# Nanobody variants against a BsuBI/PstI family restriction endonuclease

A tryptophan on a β-strand was the most distinctive residue of the site examined on this target, a BsuBI/PstI family type II restriction endonuclease from Pseudomonadota. Nonpolar strand residues lay around it, with a loop carrying threonine, serine, proline and histidine nearby. All structures and binding outcomes described here were computed, not measured.

Target sequence: MSVVEADKDLSDLILADLGPADPLIVFMEVVATDGPISQRRQDALYARTDAAGFNRSQVAFVTAYQDRSAAGFRKTLSELAWDSFAWFTSEPHNIVQLKDGSEKVQFLTDFI

Starting nanobody, 112 residues: EVQLVESGGGLVQAGGSLRLSCVASGISSKIFIMAWYRQPPGNERDWVATILGGNTGYADSVKGRFTVSRDNAKNTLYLQMNSLEPEDTATYYCWDFVRQIWGQGTLVTVSS

A model of the two together, with the target as the first chain:
């Protein structure tokens, strides 16, 4: 596994798991700097990774907050892109996914 | 194969200090997203500290006493623990965000 230093023009941090077959690219924003990963920003970054030959299933978008109860999370929740993640440094093994339902993920039982 | 190996645990008297290390094999990076947890005997794992690029976060119970840091050249995460108390007795684990893996743990025992 390799972790690549962030390109500041793209996001605060860019992480790559360059494993054998299917690398994972993670774009991460720390809300204290540039705000959350909005749909507009996600679309722009997808365009770049599409041009580089990555499938969108290889790309993840994460907005990092200090804590789930912090005002910053509440204030920016509505700006988060669908199919992106919210993550909290105070509970690092937990993650929130804003799941896009337009792709026929049909039943609550598909999530449990 | 990526592995996390903690070391530096041991027996220390209250008021003392220890520095824990977590070596991340198979990783070469200038940026870590990693955390320390601890599991007191008979209890669940509790979050201790997180490092996210240049940002750090701490549980309230350790603020001012513990410091998380990294050495990218050595792929090593550190936890400097000062002013140790018997309540800090636990097995300490490191955790890596990208691979979602835990280390094996290192035991810290603080005697009164």
């Amino acid at each position: 596994m390799s972790v690549v230093e962030a390109d500041k023009d793209l996001s605060d941090l860019i992480l790559a798991d360059l494993g054998p077959a299917d690398p994972l690219i993670v774009f991460m924003e720390v809300v204290a700097t540039d705000g959350p990963i909005s749909q507009r920003r996600q679309d722009a970054l997808y365009a770049r990774t599409d041009a580089a030959g990555f499938n969108r299933s290889q790309v993840a978008f994460v907005t990092a907050y200090q804590d789930r109860s912090a005002a910053g999370f509440r204030k920016t929740l509505s700006e988060l892109a669908w199919d992106s993640f919210a993550w909290f440094t105070s509970e690092p093994h937990n993650i929130v996914q804003l799941k896009d339902g337009s792709e026929k993920v049909q039943f609550l039982t598909d999530f449990i | 194969e990526v592995q996390l190996v903690e070391s530096g645990g041991g027996l220390v008297q209250a008021g003392g200090s220890l520095r824990l290390s977590c070596v991340a094999s198979g990783i070469s990076s200038k940026i870590f997203i990693m955390a320390w947890y601890r599991q007191p005997p008979g209890n669940e794992r509790d979050w201790v500290a997180t490092i996210l690029g240049g940002n750090t976060g701490y549980a309230d119970s350790v603020k001012g006493r513990f410091t998380v840091s990294r050495d990218n050249a050595k792929n090593t995460l550190y936890l400097q623990m000062n002013s140790l108390e018997p309540e800090d007795t636990a097995t300490y684990y490191c955790w890596d965000f990208v691979r979602q893996i835990w280390g094996q743990g290192t035991l810290v025992t603080v005697s009164s």

Numbering runs sequentially along each chain and follows no antibody scheme. All swaps were in the binder, and each variant was built on and compared with the current lead, initially the starting nanobody.

## 1. Ser28Arg/Trp95Ser/Arg99Gln

With Ser28Arg/Trp95Ser/Arg99Gln, predicted affinity fell sharply, and no reliable complex emerged. In the current lead, Ser28 of CDR1 only grazed the target's N-terminus. In CDR3, Trp95 rested against target Pro92 and His93, and Arg99 formed a salt bridge with target Asp17. Losing the large ring or the charge could have been costly, but the effects could not be separated.

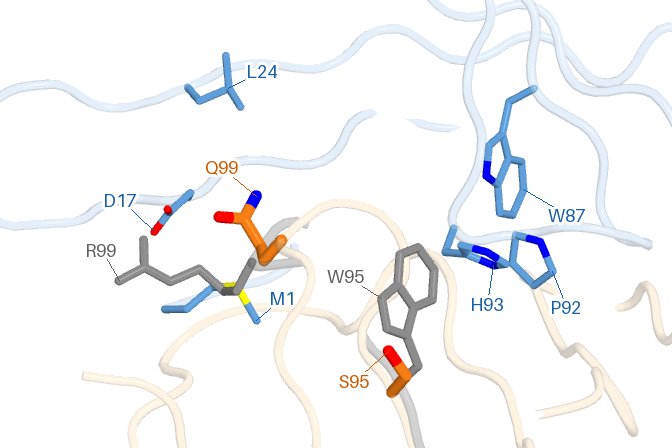
Arg99Gln and Trp95Ser are laid onto the earlier pose near target Asp17, Pro92 and His93, with old side chains gray, new ones orange and target residues blue. In every panel, a dashed line is a polar contact in that particular model; only those that persist from model to model count as bonds in the text.

## 2. Ser28Tyr/Asn55Leu/Val98Ile

The Ser28Tyr/Asn55Leu/Val98Ile variant was predicted to bind far more loosely and could not be placed with confidence. Val98 in CDR3 had touched target Met1, while Ser28 and the CDR2 residue Asn55 had only brushed the target, the latter at Val30. These light contacts did not explain so large a loss.

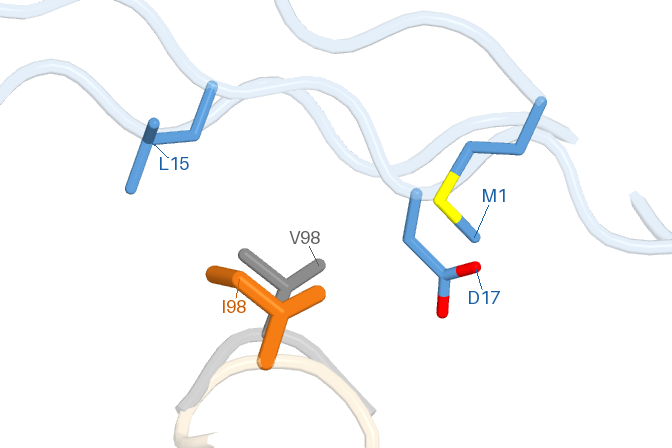
Val98Ile is shown with target Met1, Leu15 and Asp17.

## 3. Ser28Asn/Ala35Leu/Gly53Asp

With Ser28Asn/Ala35Leu/Gly53Asp, the modelled hold on the target loosened, and the pose became uncertain. Ser28 had been peripheral, Ala35 in CDR1 had sat against target Pro92, and Gly53 in CDR2 had made no steady contact. Leucine may have crowded the proline, or aspartate may have been repelled by the nearby target Asp12.

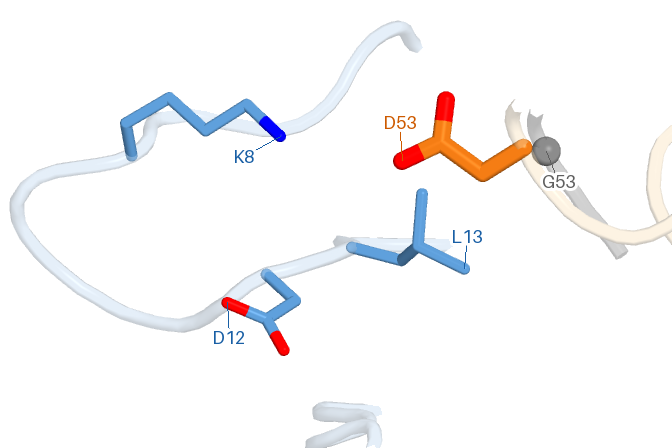
Gly53Asp is laid onto the earlier pose beside target Lys8, Asp12 and Leu13.

## 4. Thr50Arg

Thr50Arg was predicted to underperform the current lead by a wide margin, leaving no dependable pose. Thr50 in CDR2 had lain against target Thr89 and hydrogen-bonded to its backbone. Because this swap stood alone, the loss could be traced to position 50. A long, charged side chain probably could not fit where the compact threonine made its short-range bond.

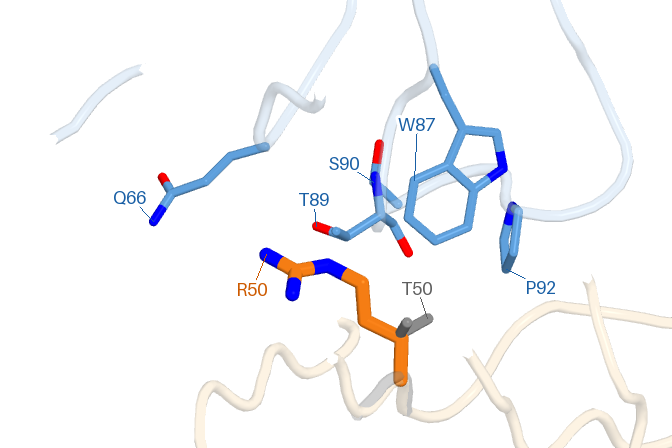
Thr50Arg is laid onto the earlier pose among target Trp87, Thr89, Ser90 and Pro92.

## 5. Gly57Ser

Gly57Ser raised predicted affinity. Gly57 in CDR2 had made no steady contact, whereas serine formed a hydrogen bond with target Thr89. The small hydroxyl apparently supplied a polar partner for this loop while demanding little extra room. The variant became the current lead.

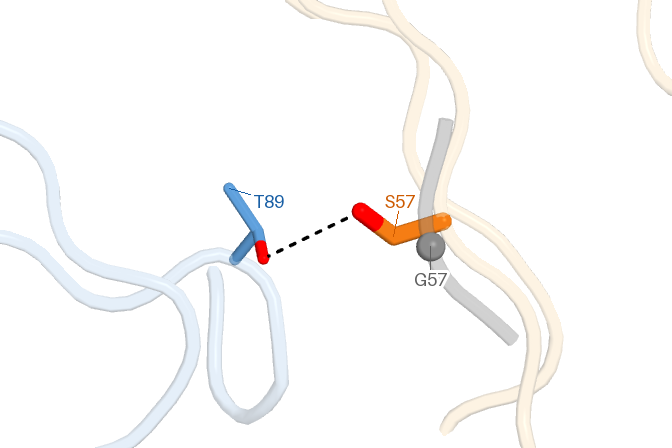
Gly57Ser is shown with target Thr89.

## 6. Ser28Asn/Trp95Met/Gln100Ser

The Ser28Asn/Trp95Met/Gln100Ser variant was expected to bind much more loosely, and its placement was unresolved. Ser28 had only skimmed the target, and Gln100 in CDR3 had no steady partner. Trp95 was therefore the likeliest source of the loss, since flexible methionine lacks the flat face that had covered target Pro92 and His93.

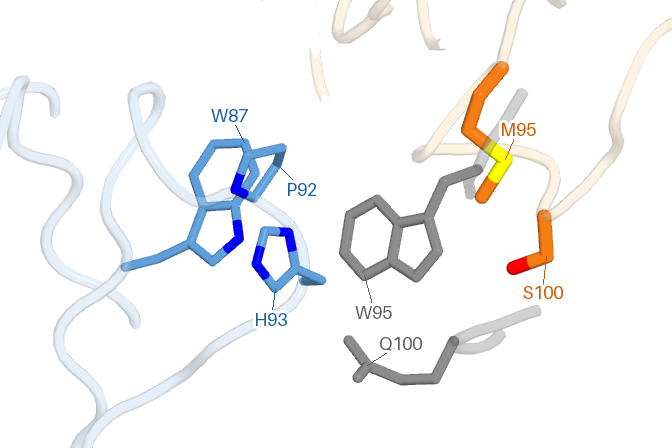
Trp95Met and Gln100Ser are shown with target Trp87, Pro92 and His93.

## 7. Ser28Leu/Thr50Tyr/Trp95Phe

With Ser28Leu/Thr50Tyr/Trp95Phe, the predicted hold weakened greatly, and no credible pose remained. Besides changing the peripheral Ser28, the variant altered both Thr50, which contacted target Thr89 and Pro92, and Trp95, which met Pro92 and His93. Tyrosine may have been too bulky at position 50, as arginine had seemed, and phenylalanine may have covered too little of the same target loop.

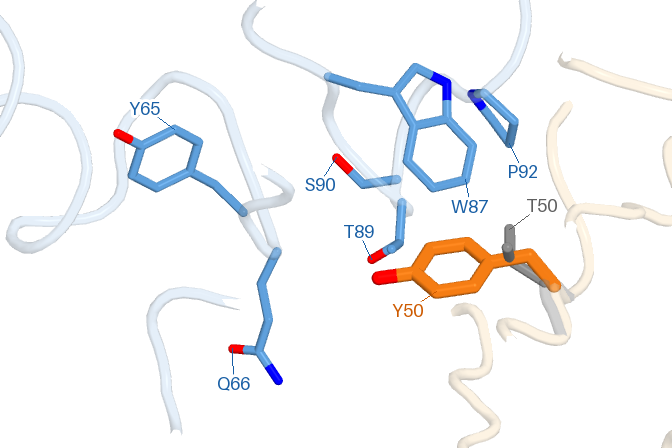
Thr50Tyr is laid onto the earlier pose near target Gln66, Trp87, Thr89 and Pro92.

## 8. Asn55Leu

Asn55Leu on its own underperformed the current lead in the predictions. Asn55 had no steady contact in this pose, and leucine only grazed target Val30. The contacts did not clearly account for the decline, although a nonpolar side chain left mostly exposed would be expected to offer little.

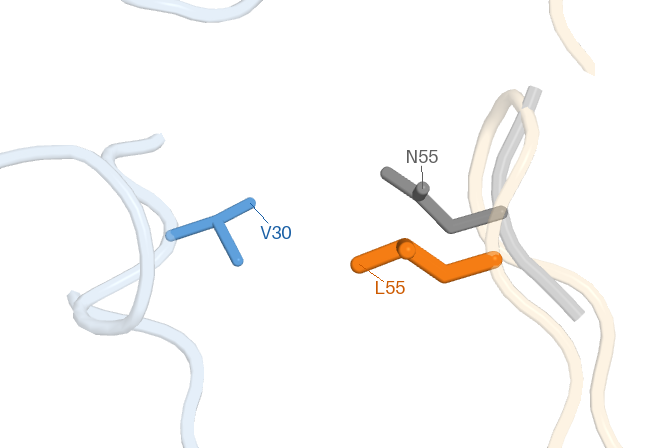
Asn55Leu is shown with target Val30.

## 9. Ile31Leu/Phe32Tyr/Phe97Leu

After Ile31Leu/Phe32Tyr/Phe97Leu, computed affinity dropped steeply, with no trustworthy pose. In CDR1, Ile31 had contacted target Val3 and Leu13, while Phe32 had lacked a steady partner. Phe97 in CDR3 had occupied a nonpolar patch formed by target Met28, Val62, Trp87 and Ile95. Leucine plausibly filled that patch less well than an aromatic ring, though the swap was not isolated.

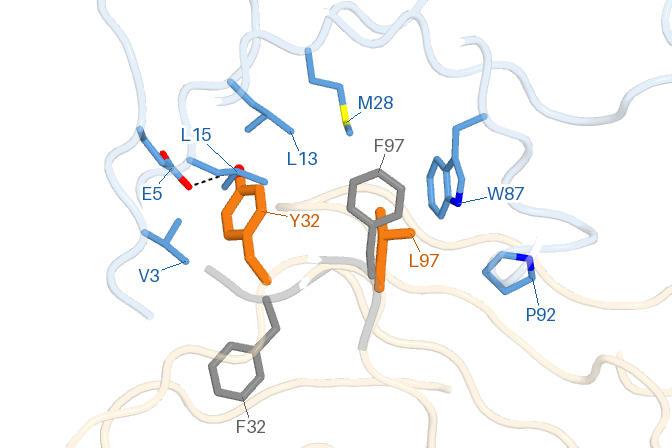
Phe97Leu and Phe32Tyr are shown with target Leu13, Leu15, Met28 and Trp87.

## 10. Ile27His/Leu52Ala/Trp95Phe

The Ile27His/Leu52Ala/Trp95Phe variant was modelled as a far looser binder with no settled position. Ile27 in CDR1 had touched target Met1, Leu52 in CDR2 had lain against target Leu13, Met28 and Trp87, and Trp95 had covered Pro92 and His93. Each swap reduced the size or hydrophobicity of a contacting residue, so the losses may have accumulated.

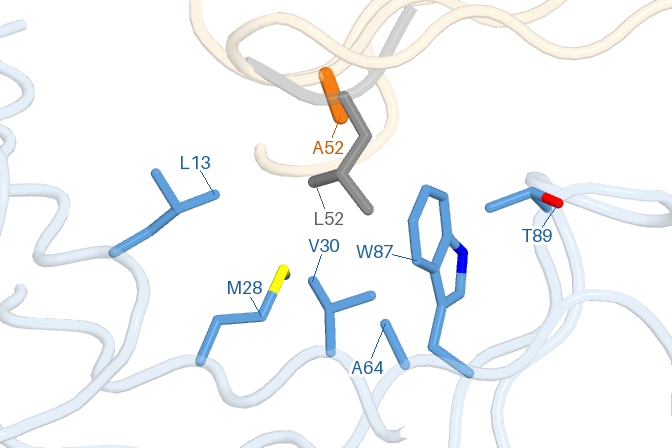
Leu52Ala is laid onto the earlier pose near target Leu13, Met28, Val30 and Trp87.

## 11. Leu52Tyr/Gly54Arg/Asn55Leu

With Leu52Tyr/Gly54Arg/Asn55Leu, the predicted hold tightened, and the pose shifted. Tyr52 kept leucine's contact with target Trp87 but exchanged Leu13 and Met28 for Val30 and Thr89. Leu55 now sat against target Val30, while Arg54, replacing a glycine without steady contacts, came near the like-charged target Lys8. Elsewhere, Thr50 gained target Trp87 and Phe97 lost Met28.

Asn55Leu had been unfavorable alone, so its value apparently depended on its neighbors or on the pose. Broader CDR2 packing may have outweighed any repulsion at Arg54. All three swaps were carried forward in the current lead.

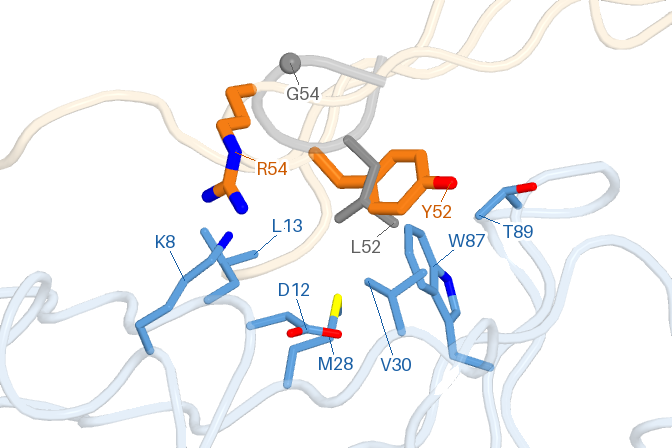
Leu52Tyr and Gly54Arg are shown with target Lys8, Val30, Trp87 and Thr89.

## 12. Thr50Ile/Leu55Ile/Arg99Trp

Thr50Ile/Leu55Ile/Arg99Trp was predicted to fall short of the current lead. Ile50 still touched target Trp87 but lost Thr89, having no hydroxyl for the backbone hydrogen bond. Ile55 faced target Asp12 instead of Val30, and Trp99 met target Leu18 in place of arginine's salt bridge with Asp17.

The binder shifted, with CDR1 gaining target Ile14 and Ala16 but losing contacts with Leu15, Trp87 and Pro92. The new nonpolar contacts seemingly did not repay those given up.

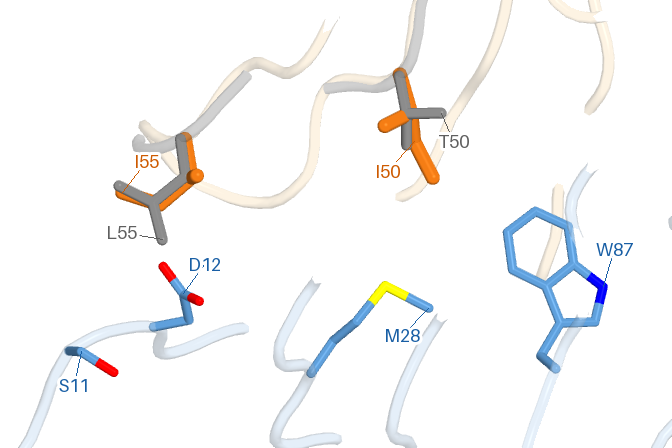
Thr50Ile and Leu55Ile are shown with target Asp12, Met28 and Trp87, with the old binder laid onto the new pose.

## 13. Phe32Tyr

Phe32Tyr left predicted affinity essentially unchanged. Phe32 now lay against target Leu15, and tyrosine kept that contact while also reaching Val4. The shared ring probably did the same work in both, with no hydrogen bond seen for the added hydroxyl. The current lead kept phenylalanine.

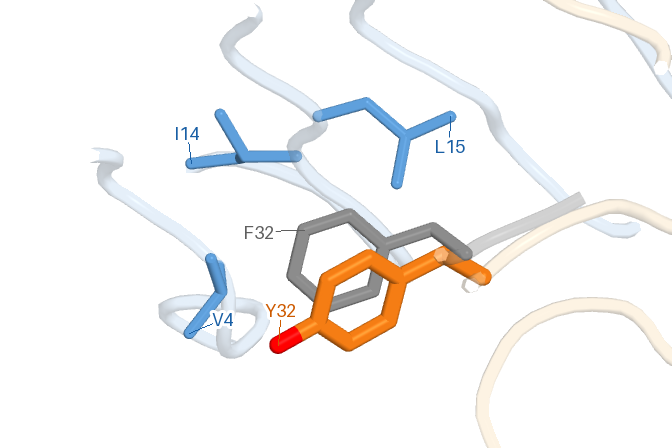
Phe32Tyr is shown with target Val4, Ile14 and Leu15.

## 14. Phe32Val/Ala35Val/Trp95Tyr

The Phe32Val/Ala35Val/Trp95Tyr variant was predicted to bind more loosely, in a shifted pose. Val32 touched target Leu13 instead of Leu15. Neither Val35 nor Tyr95 held a steady contact, although both original residues had met target Pro92. Framework residue Tyr37 also lost Pro92 and its hydrogen bond to the backbone of target His93. CDR2 gained target Ala64 and Tyr65, apparently too little to offset this retreat from the loop.

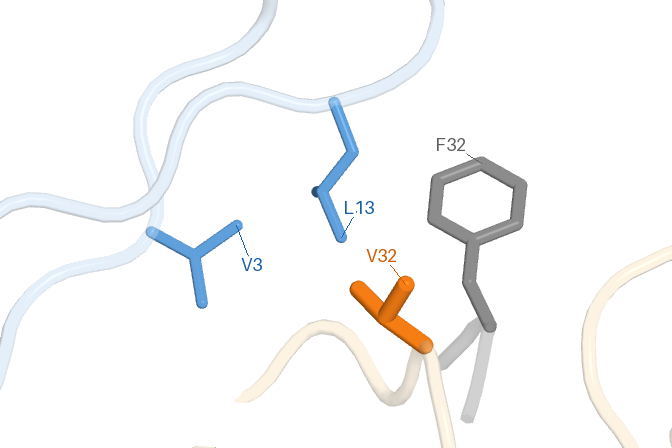
Phe32Val is shown with target Val3 and Leu13, with the old binder laid onto the new pose.

## 15. Tyr52Phe/Ser57Leu/Phe97Ser

With Tyr52Phe/Ser57Leu/Phe97Ser, the computed hold loosened drastically, and the binder could not be reliably positioned. Tyr52 had contacted target Val30, Trp87 and Thr89, Ser57 had hydrogen-bonded to Thr89, and Phe97 had rested on Trp87 and Ile95. Removing the serine hydroxyl that had helped earlier, and putting a small polar residue against a nonpolar patch, were both plausible causes.

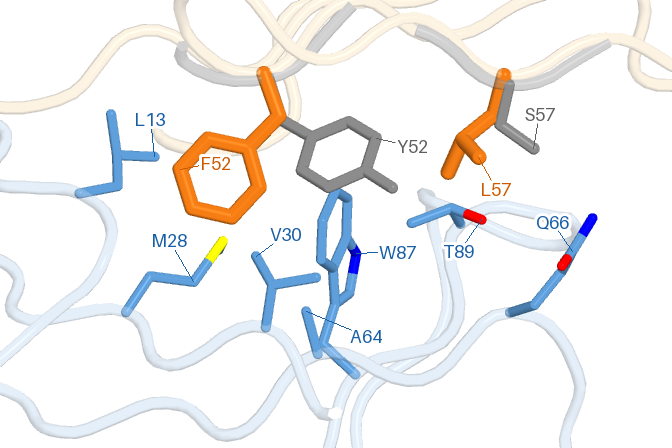
Tyr52Phe and Ser57Leu are laid onto the earlier pose near target Val30, Gln66, Trp87 and Thr89.

## 16. Phe32Tyr/Ile33Ala/Gly53Lys

Phe32Tyr/Ile33Ala/Gly53Lys was predicted to outperform the current lead, and the pose moved again. Tyr32 contacted target Asp12 and Ile14 instead of Leu15. Ala33 in CDR1 kept target Met28 and Trp87 but gave up Leu13 and Leu15. Whereas Gly53 had only skimmed target Leu13, Lys53 formed a salt bridge with Asp12 and lay against Val30.

Tyr52 also gained a hydrogen bond to target Asp12, and Thr50 reached Pro92, while Tyr37 lost its contacts with Pro92 and His93. Since Phe32Tyr alone had been neutral, the gain probably involved the new charge pair, the room freed by alanine, or both. This variant became the current lead.

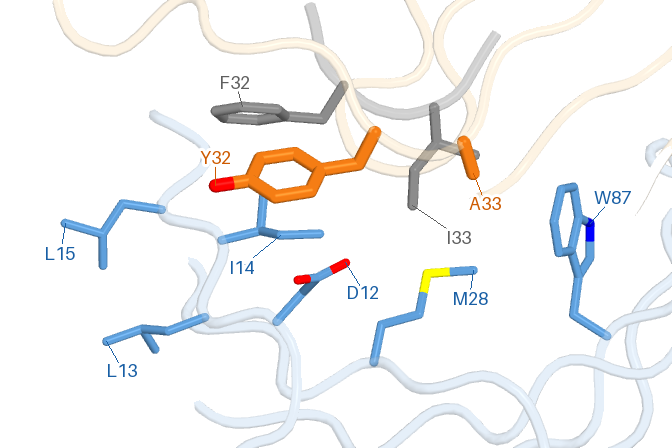
Ile33Ala and Phe32Tyr are shown with target Asp12, Ile14, Met28 and Trp87.

## 17. Tyr32Phe/Ala33Ile/Thr50Asn

Tyr32Phe/Ala33Ile/Thr50Asn greatly lowered predicted affinity and yielded no convincing complex. It restored the original CDR1 residues where Tyr32 had met target Asp12 and Ile14, and Ala33 had met Met28 and Trp87. Isoleucine may no longer have fitted the shifted interface. Asparagine, although polar, may also have been the wrong shape to reproduce Thr50's contacts with target Trp87, Thr89 and Pro92.

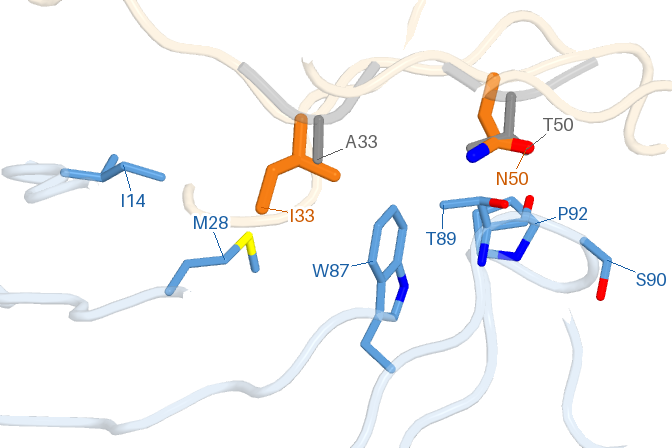
Thr50Asn and Ala33Ile are shown with target Met28, Trp87, Thr89 and Pro92.

## The resulting design and the target's preferences

The best design was variant 16, which carried Phe32Tyr/Ile33Ala/Leu52Tyr/Gly53Lys/Gly54Arg/Asn55Leu/Gly57Ser. It was predicted to bind far better than the starting nanobody, with a confidently modelled interface.

Final sequence: EVQLVESGGGLVQAGGSLRLSCVASGISSKIYAMAWYRQPPGNERDWVATIYKRLTSYADSVKGRFTVSRDNAKNTLYLQMNSLEPEDTATYYCWDFVRQIWGQGTLVTVSS

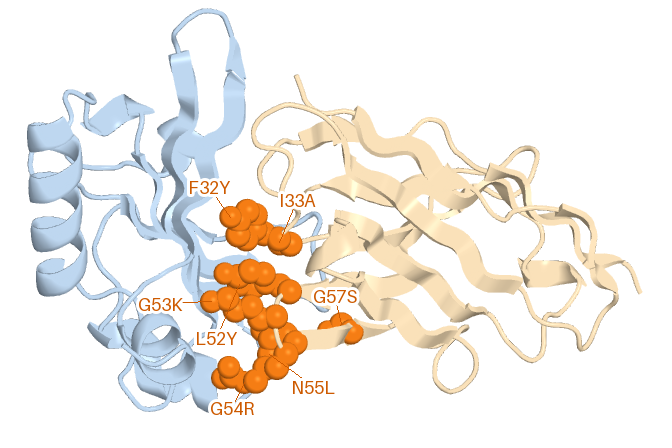
The whole final complex is shown with the target pale blue, the binder pale orange and side chains that differ from the start as orange spheres.

The predictions favored nonpolar coverage of the target's strands. Binder Phe97 occupied the patch of target Met28, Val62, Trp87 and Ile95, with the small Ala33 also meeting Met28 and Trp87. Binder Tyr32 and Val98 covered target Ile14, Leu55 spread across Val30, Ala64 and Tyr65, and Trp47 and Trp95 lay against Pro92.

They also favored well-placed polar groups, above all in CDR2. Compact hydroxyl side chains suited positions 50 and 57, where Thr50 bonded to the backbone of target Thr89 and Ser57 bonded to Gln66, Thr89 and the Ser90 backbone. Target Asp12 was paired with a positive charge at binder position 53 and with Tyr52, which also contacted Val30 and bonded to the Met28 backbone. Only Gly57Ser was shown to help on its own, and the remaining swaps were supported only in combination.

The predictions argued against replacing binder Thr50, particularly with a long, charged residue. Every variant that replaced Trp95 or Phe97 also fared worse, though always alongside other swaps. Extra hydrophobicity was not favored for its own sake, as leucine at position 55 appeared in an improved design only when the surrounding loop changed and it met target Val30.